Antibody changes against a Bifidobacterium HTH cro/C1-type domain-containing protein

An arginine at the end of a helix, with a second beside it and a third in the loop beyond, marked the binding site on this Bifidobacterium HTH cro/C1-type domain-containing protein. The binder was an antibody Fv. Every structure and binding effect described here was computed, not measured.

Target: MTNKQSMADRWIGATVSRLLKEDGYKYSDMARRMRMPYSTFSAKRHGRSPFSFPEIYAICLITGRDPAEFVPPKSHLRLLPKHPGK

Starting antibody: VH: QVQLVQSGAEVKETGESLNISCKVSGNIKNLGIISWVRQMPGNGLEWMGRIIALDSEINYRPSFQGHVTISADKSTSTAYLQWRSLKASDTAMYYCARDRVILVGTYALIAGLEIWGQGTMVTVSS VL: EIVMTQSPLTLPVTPGAPASISCRSSQSLVNSEGDTLLDWYLQKPGQSPQLLIYLASNRASGVPDRFSGSGSGTDFTLKISRVEAEDVGVYYCMQSLRGGDFGQGTRLEIK

Modelled complex:
């Protein structure tokens, strides 16, 4: 359901936001480097829409960060419903 | 801010080996994409090649391929330029520089050398 | 390999006057996405090169607005609207479409 996907997207967006701040990148500069309208980038950083894998990889190439840093914790990736009691 | 800090000046003889380094320093912890640029005494700039540290892809200018080795150590955030056997014609200033990356559709575009090291002067005498 | 040809090779300029540097490439620098892979650098005396302009016309961070780049295809121009003493040095264009190739450099001097 959308809530589980939204949890992963929120985590990834928050992680992008935090790591860019740590690395001294302005969000507007990153949006420009990604050729993304600022409002679109803002929506993705807040988890309202997902980053694509090419977008995450580009952030990694720009910042030098490892893609593994953007893999959400298991608790944010449970996308399959629990098996009903048999 | 990010800085590239290069190893110190070298005075060598022909036939000796040499390894010079370029370390990422400052807020950025990882190499990214690093190019090497040669400037022979009294001459202009020559791009030698680059390494994409994330996947270890190396692109050499053909005239330098086989004459130098470009490498990186991601654990120490350091790029290297190496010679097995120096020639007098290797006397030059050597710069490392961090490549600018821009996303275009689904592709990364390498466009410009946005951050430069201080240079390493290499002098090779016969 | 793409041949990059700059003119003039030496440019004496009166302080406060405009300056213009030309760069030509042996091949179009426009990629399949429509981007023009031409950069400009300044190397001040005794210093490392610094990026001035990327993608033909975009100023790098911290570069004064008196610097501007224009052109597409094979013909490019760097302009300085009012030359200042700190602008002295050697200016290089560079293609980044395939690997990299620098022009020979243009030495800007104050008269």
């Amino acid at each position: 359901m959308t809530n589980k996907q939204s949890m992963a997207d929120r985590w990834i967006g928050a992680t992008v936001s935090r790591l860019l701040k740590e690395d001294g990148y302005k969000y507007s500069d990153m949006a420009r480097r990604m050729r993304m309208p600022y409002s679109t980038f803002s929506a993705k950083r807040h988890g309202r829409s997902p980053f694509s894998f090419p977008e995450i990889y580009a952030i990694c190439l720009i910042t030098g960060r490892d893609p593994a840093e953007f893999v959400p914790p298991k608790s944010h990736l449970r996308l399959l419903p629990k098996h009903p009691g048999k | 801010q990010v800085q590239l800090v290069q190893s110190g000046a070298e005075v060598k003889e022909t036939g000796e080996s040499l390894n010079i380094s370029c370390k990422v320093s400052g807020n950025i912890k990882n190499l990214g994409i690093i190019s090497w640029v040669r400037q022979m005494p009294g001459n202009g700039l020559e791009w030698m090649g680059r390494i994409i540290a994330l996947d270890s892809e190396i692109n050499y200018r053909p005239s330098f391929q086989g004459h130098v080795t470009i490498s990186a150590d991601k654990s120490t955030s350091t790029a290297y330029l190496q010679w097995r056997s120096l020639k007098a014609s290797d006397t030059a200033m050597y710069y490392c520089a961090r490549d600018r990356v821009i996303l275009v559709g689904t592709y990364a575009l390498i466009a410009g050398l946005e951050i430069w090291g201080q240079g390493t002067m290499v002098t090779v005498s016969s | 390999e793409i041949v990059m040809t700059q003119s003039p090779l030496t440019l004496p300029v009166t302080p406060g006057a405009p300056a213009s540097i030309s760069c030509r490439s042996s091949q179009s620098l426009v990629n399949s996405e429509g981007d023009t892979l031409l950069d400009w650098y300044l190397q001040k005396p005794g210093q490392s090169p610094q990026l001035l302009i990327y993608l033909a016309s975009n100023r790098a961070s911290g570069v004064p607005d008196r610097f501007s780049g224009s052109g597409s295809g094979t013909d490019f121009t760097l302009k300085i609207s009012r030359v200042e003493a700190e602008d002295v040095g050697v200016y290089y264009c560079m293609q980044s479409l395939r690997g990299g190739d620098f022009g020979q450099g243009t030495r800007l001097e104050i008269k």

Antibody residues carry H: for the heavy chain or L: for the light, numbered sequentially along each chain; target residues have no prefix. The arginine was R33, between R32 and R35, and a largely nonpolar helix face lay nearby, including Y57, A58, L61 and I62. Each mutant was made from, and compared with, the baseline, the best design up to then.

1. H:N27S/H:E114Q changed a CDR-H1 asparagine that grazed E22 and D23, and a CDR-H3 glutamate that formed a salt bridge with R33. The mutant was a poorer predicted binder. It had no reliable pose; losing the charge opposite R33 was a plausible cause, though neither change was tested alone.

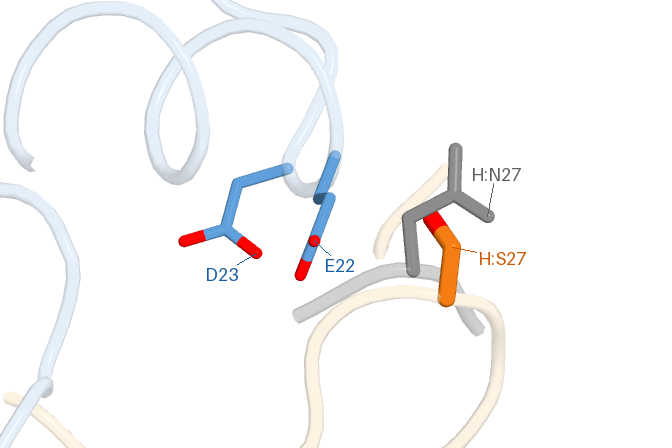
H:N27S near target E22 and D23, overlaid on the earlier design's pose, with the old side chain gray, the new one orange and the target blue. Only one of the repeated predictions is pictured each time, with dashes for its possible hydrogen bonds; some don't hold up in repeat predictions, and the text doesn't count them.

2. H:L103M/L:E33D paired a CDR-H3 leucine, which lay against M34, E55 and A58 and made a backbone hydrogen bond with R33, with a CDR-L1 glutamate lacking steady contact. This mutant outperformed in silico and became the baseline. Methionine kept those contacts and added P54, perhaps through its longer reach. L:D33 still had no steady partner, but its share of the gain could not be separated.

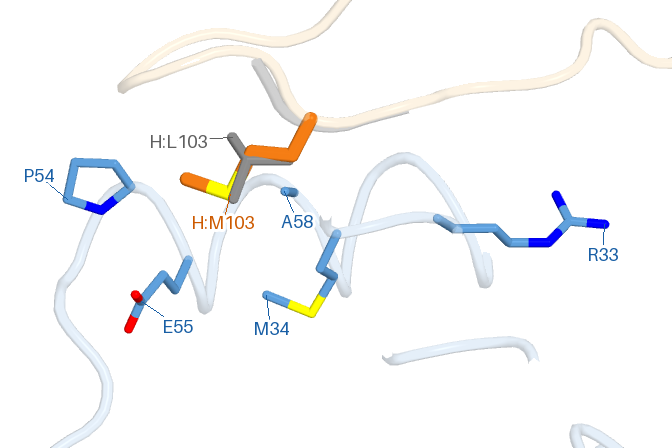
H:L103M with target R33, M34, P54, E55 and A58.

3. H:G32S/H:L54W altered a CDR-H1 glycine just touching L61 and G64, and a CDR-H2 leucine resting on Y57, L61 and P67. A much weaker binder was expected. No dependable pose emerged, and added bulk at either position may have crowded the interface.

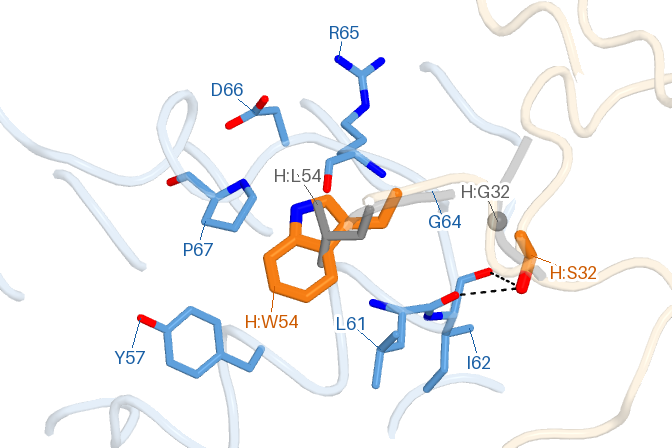
H:L54W/H:G32S with target Y57, L61, I62 and G64 to P67.

4. H:I28W/H:M103K replaced a CDR-H1 isoleucine lying on D23 and Y25, and the methionine covering M34, P54, E55 and A58. Predicted binding was about unchanged, and the baseline stayed. Tryptophan kept both partners, while lysine held the R33 backbone bond and all the packing except P54. Its long carbon chain probably stood in for methionine, although the changes could have offset each other.

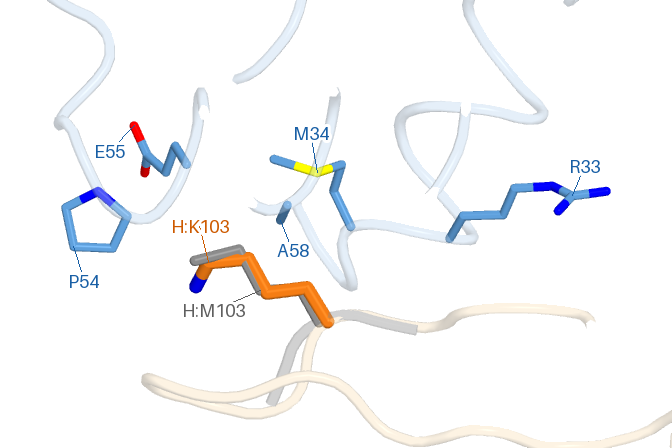
H:M103K with target R33, M34, P54, E55 and A58.

5. H:R98D/H:A108L changed two CDR-H3 residues: an arginine hydrogen-bonded to Y25 and the backbone of I62 and T63, and an alanine brushing L61. The mutant underperformed badly in silico. Its pose was uncertain. Aspartate cannot donate hydrogen bonds to backbone carbonyls as arginine does, though the larger leucine may also have contributed.

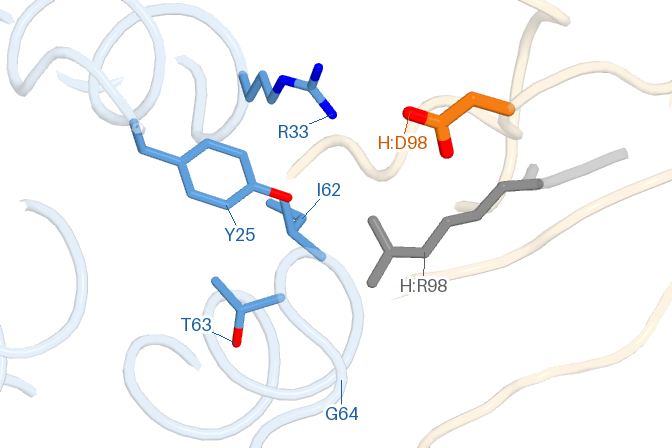
H:R98D with target Y25, R33, I62, T63 and G64.

6. H:I102E changed a CDR-H3 isoleucine that leaned on R35. The result was a better predicted binder and was carried forward. Glutamate formed a salt bridge with R35 and packed against R33, while H:V104 also met R35. An acid likely suited this positive patch better than a hydrocarbon.

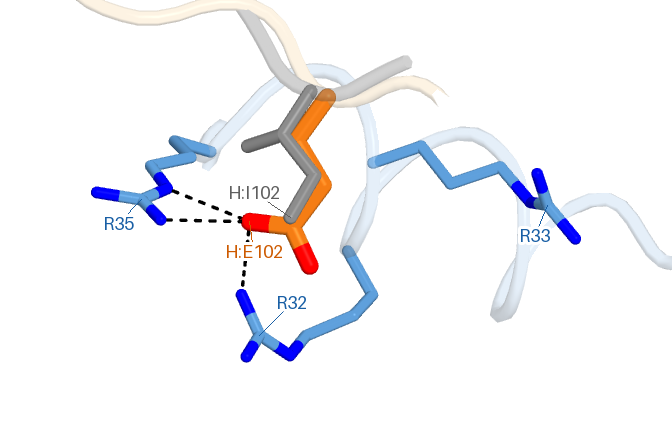
H:I102E with target R32, R33 and R35.

7. H:I28H/H:V101M changed the isoleucine on D23 and Y25, and a CDR-H3 valine against I62. This design was expected to be a weaker binder. Histidine traded Y25 for R65, and the new methionine added L61 and a backbone hydrogen bond to R33. H:M103 shifted from M34, P54 and E55 toward L61 and I62, a displacement that may have outweighed the additions.

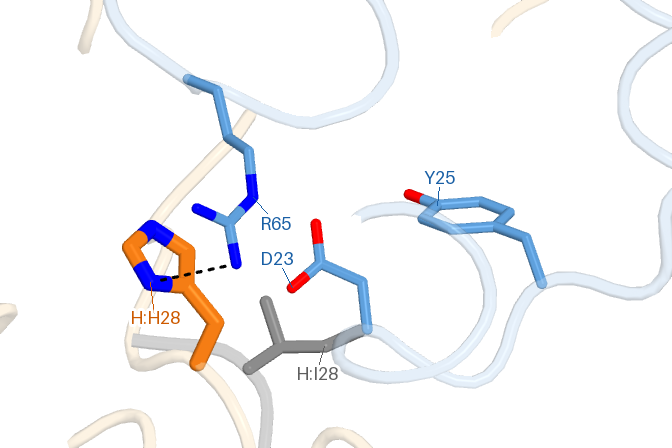
H:I28H with target D23, Y25 and R65.

8. H:N30R replaced a CDR-H1 asparagine sitting against G64 and R65. It outperformed the baseline in silico and took its place. Arginine retained both contacts and reached E69 to make a salt bridge, which apparently more than paid for placing a positive charge near R65.

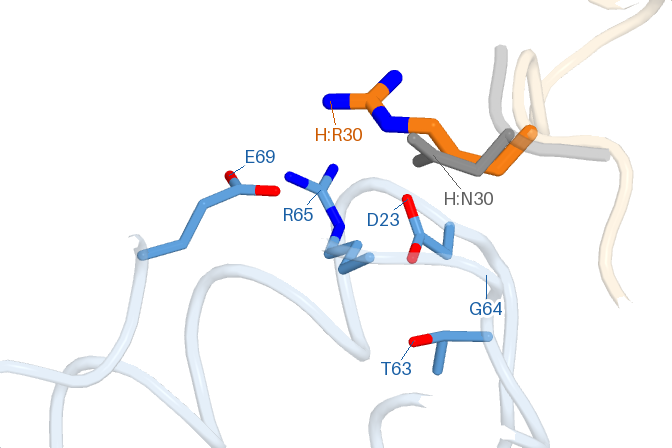
H:N30R with target D23, T63, G64, R65 and E69.

9. H:T106D changed a CDR-H3 threonine that rested on P54. The mutant was neither a better nor a poorer predicted binder and was not kept. Aspartate only skimmed P54, suggesting that this contact mattered little.

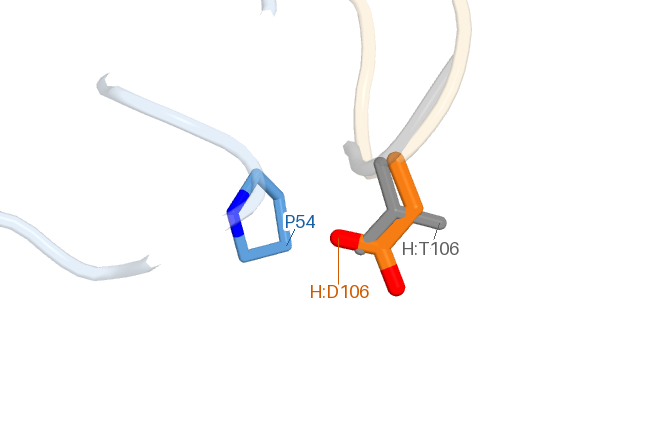
H:T106D with target P54.

10. H:E102Q changed the glutamate that lay along R33 and bridged to R35. It gave a far poorer predicted binder. Glutamine still packed on both arginines but could not form the salt bridge, which suggested that charge mattered in this baseline.

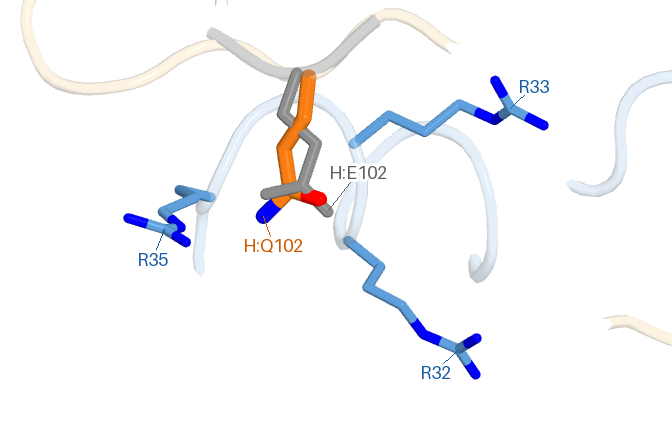
H:E102Q with target R32, R33 and R35.

11. H:D55E lengthened a CDR-H2 aspartate that scarcely reached Y57. The mutant was expected to be a stronger binder and became the baseline. The extra methylene presumably gave the carboxylate the reach for its new hydrogen bond to Y57. H:T106 lost its packing on P54 along the way.

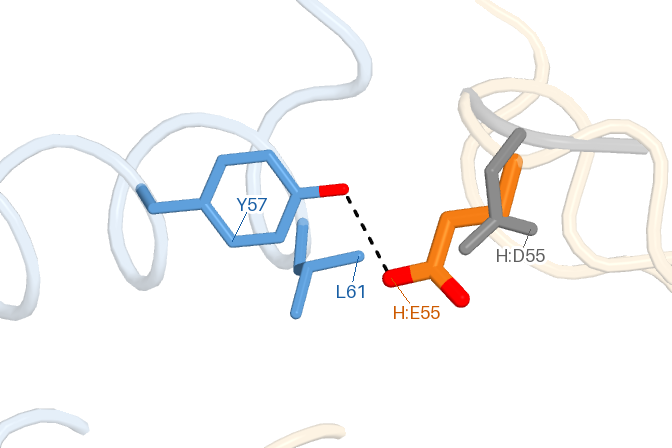
H:D55E with target Y57 and L61.

12. H:E102V put valine in place of the glutamate contacting R33 and R35. In silico, it underperformed by a wide margin. Valine hardly met R33, and both it and H:V104 were off R35. A short, uncharged side chain seemed unable to engage these arginines.

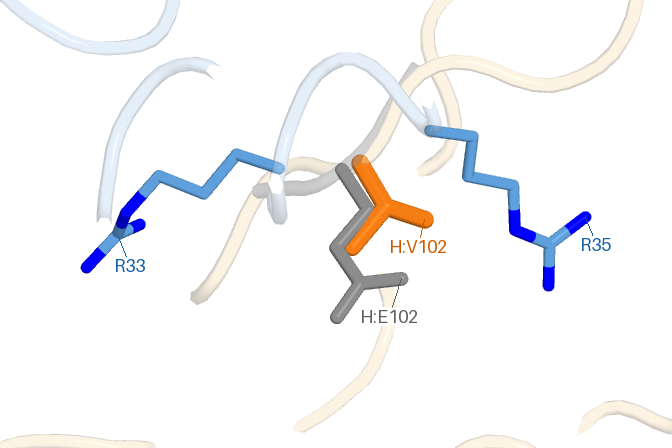
H:E102V with target R33 and R35.

13. H:G32H changed the glycine lightly touching L61 and G64. This was a much poorer predicted binder. Histidine packed on T63 and G64 and hydrogen-bonded to their backbone, but H:R98 lost its bonds to I62 and T63 and came near the like-charged R33. The ring had probably displaced a more valuable interaction.

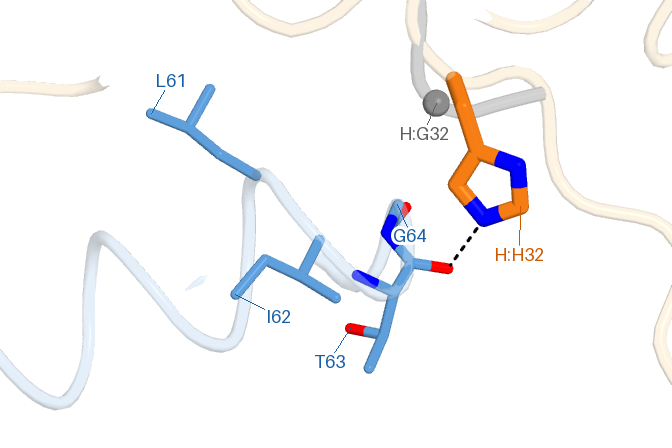
H:G32H with target L61, I62, T63 and G64.

14. H:L54Q replaced the leucine now nestled against Y57, C60 and L61. The mutant underperformed in silico. Glutamine kept L61 and gained a hydrogen bond to the R65 backbone, which apparently did not make up for the nonpolar packing lost on Y57 and C60.

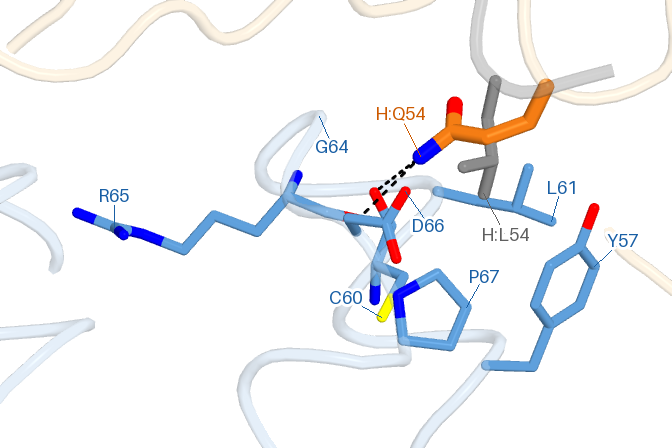
H:L54Q with target Y57, C60, L61 and G64 to P67.

15. H:E102Q again changed the glutamate on R33 and R35, now in the baseline carrying H:E55. This time it performed about equally in silico, and glutamate stayed. Glutamine packed on both arginines and hydrogen-bonded to the R32 and R33 backbone, perhaps replacing the salt bridge, although H:R30 lost E69 and H:R98 lost Y25 and T63. The contacts did not fully explain the difference from mutant 10, leaving the need for charge in doubt.

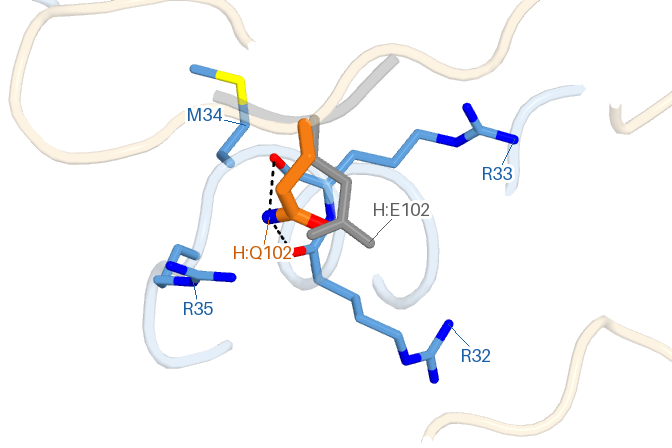
H:E102Q with target R32, R33, M34 and R35.

16. H:E102V/H:A108P changed that same glutamate and the alanine brushing L61. The pair was expected to be a far weaker binder. Proline packed on P54, A58 and L61, but valine merely grazed R33, and H:M103 moved its backbone bond from R33 to R35. Valine alone had already been costly, so it was the likelier cause.

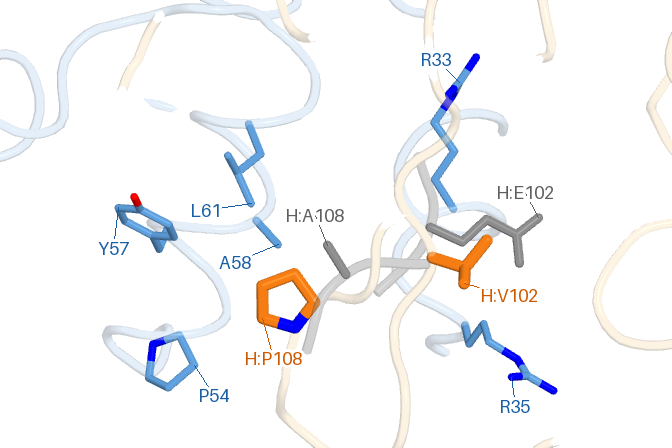
H:A108P/H:E102V with target R33, R35, P54, Y57, A58 and L61.

17. H:R98N changed the arginine bonded to Y25 and the I62 and T63 backbone. A poorer predicted binder resulted. Asparagine made no lasting target contact; like aspartate earlier, it was probably too short to reach these partners.

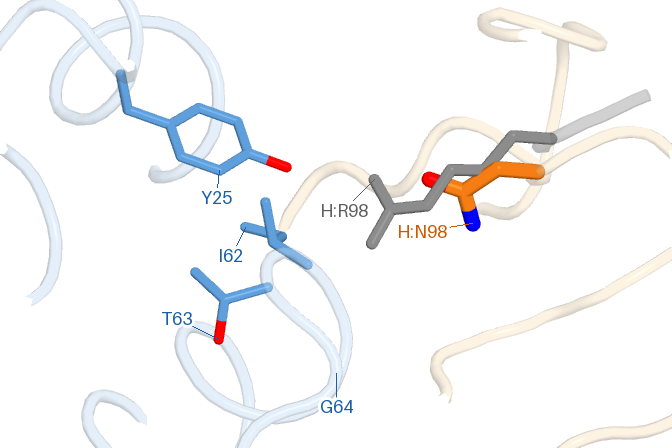
H:R98N with target Y25, I62, T63 and G64.

The best design was mutant 11, carrying H:N30R/H:D55E/H:I102E/H:L103M/L:E33D. It was a far better predicted binder than the starting antibody, with a confidently modelled interface.

Final antibody: VH: QVQLVQSGAEVKETGESLNISCKVSGNIKRLGIISWVRQMPGNGLEWMGRIIALESEINYRPSFQGHVTISADKSTSTAYLQWRSLKASDTAMYYCARDRVEMVGTYALIAGLEIWGQGTMVTVSS VL: EIVMTQSPLTLPVTPGAPASISCRSSQSLVNSDGDTLLDWYLQKPGQSPQLLIYLASNRASGVPDRFSGSGSGTDFTLKISRVEAEDVGVYYCMQSLRGGDFGQGTRLEIK

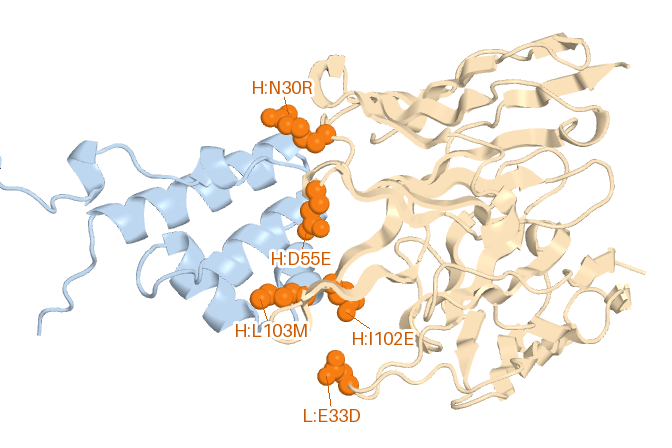
The final complex, with the target pale blue, the antibody pale orange and side chains that differ from the start as orange spheres.

The predictions favored acids facing the target's arginines: H:E102 and L:D35 at R35, and H:E114 at R33. At H:102, glutamate was the safest choice, glutamine matched it in only one setting, and nonpolar residues fared worse. They also favored arginine at H:98 for the I62 and T63 backbone, arginine at H:30 for E69, and glutamate at H:55 for Y57. Leucine suited H:54 against Y57, C60 and L61, while a long, flexible side chain suited H:103, lying over M34 and A58 with its backbone bonded to R33.

The changes to avoid, by these predictions, were shortening H:R98, putting valine at H:102, making H:54 polar and adding bulk at H:G32. New contacts tended not to help when they displaced those that H:R98 and H:M103 already made.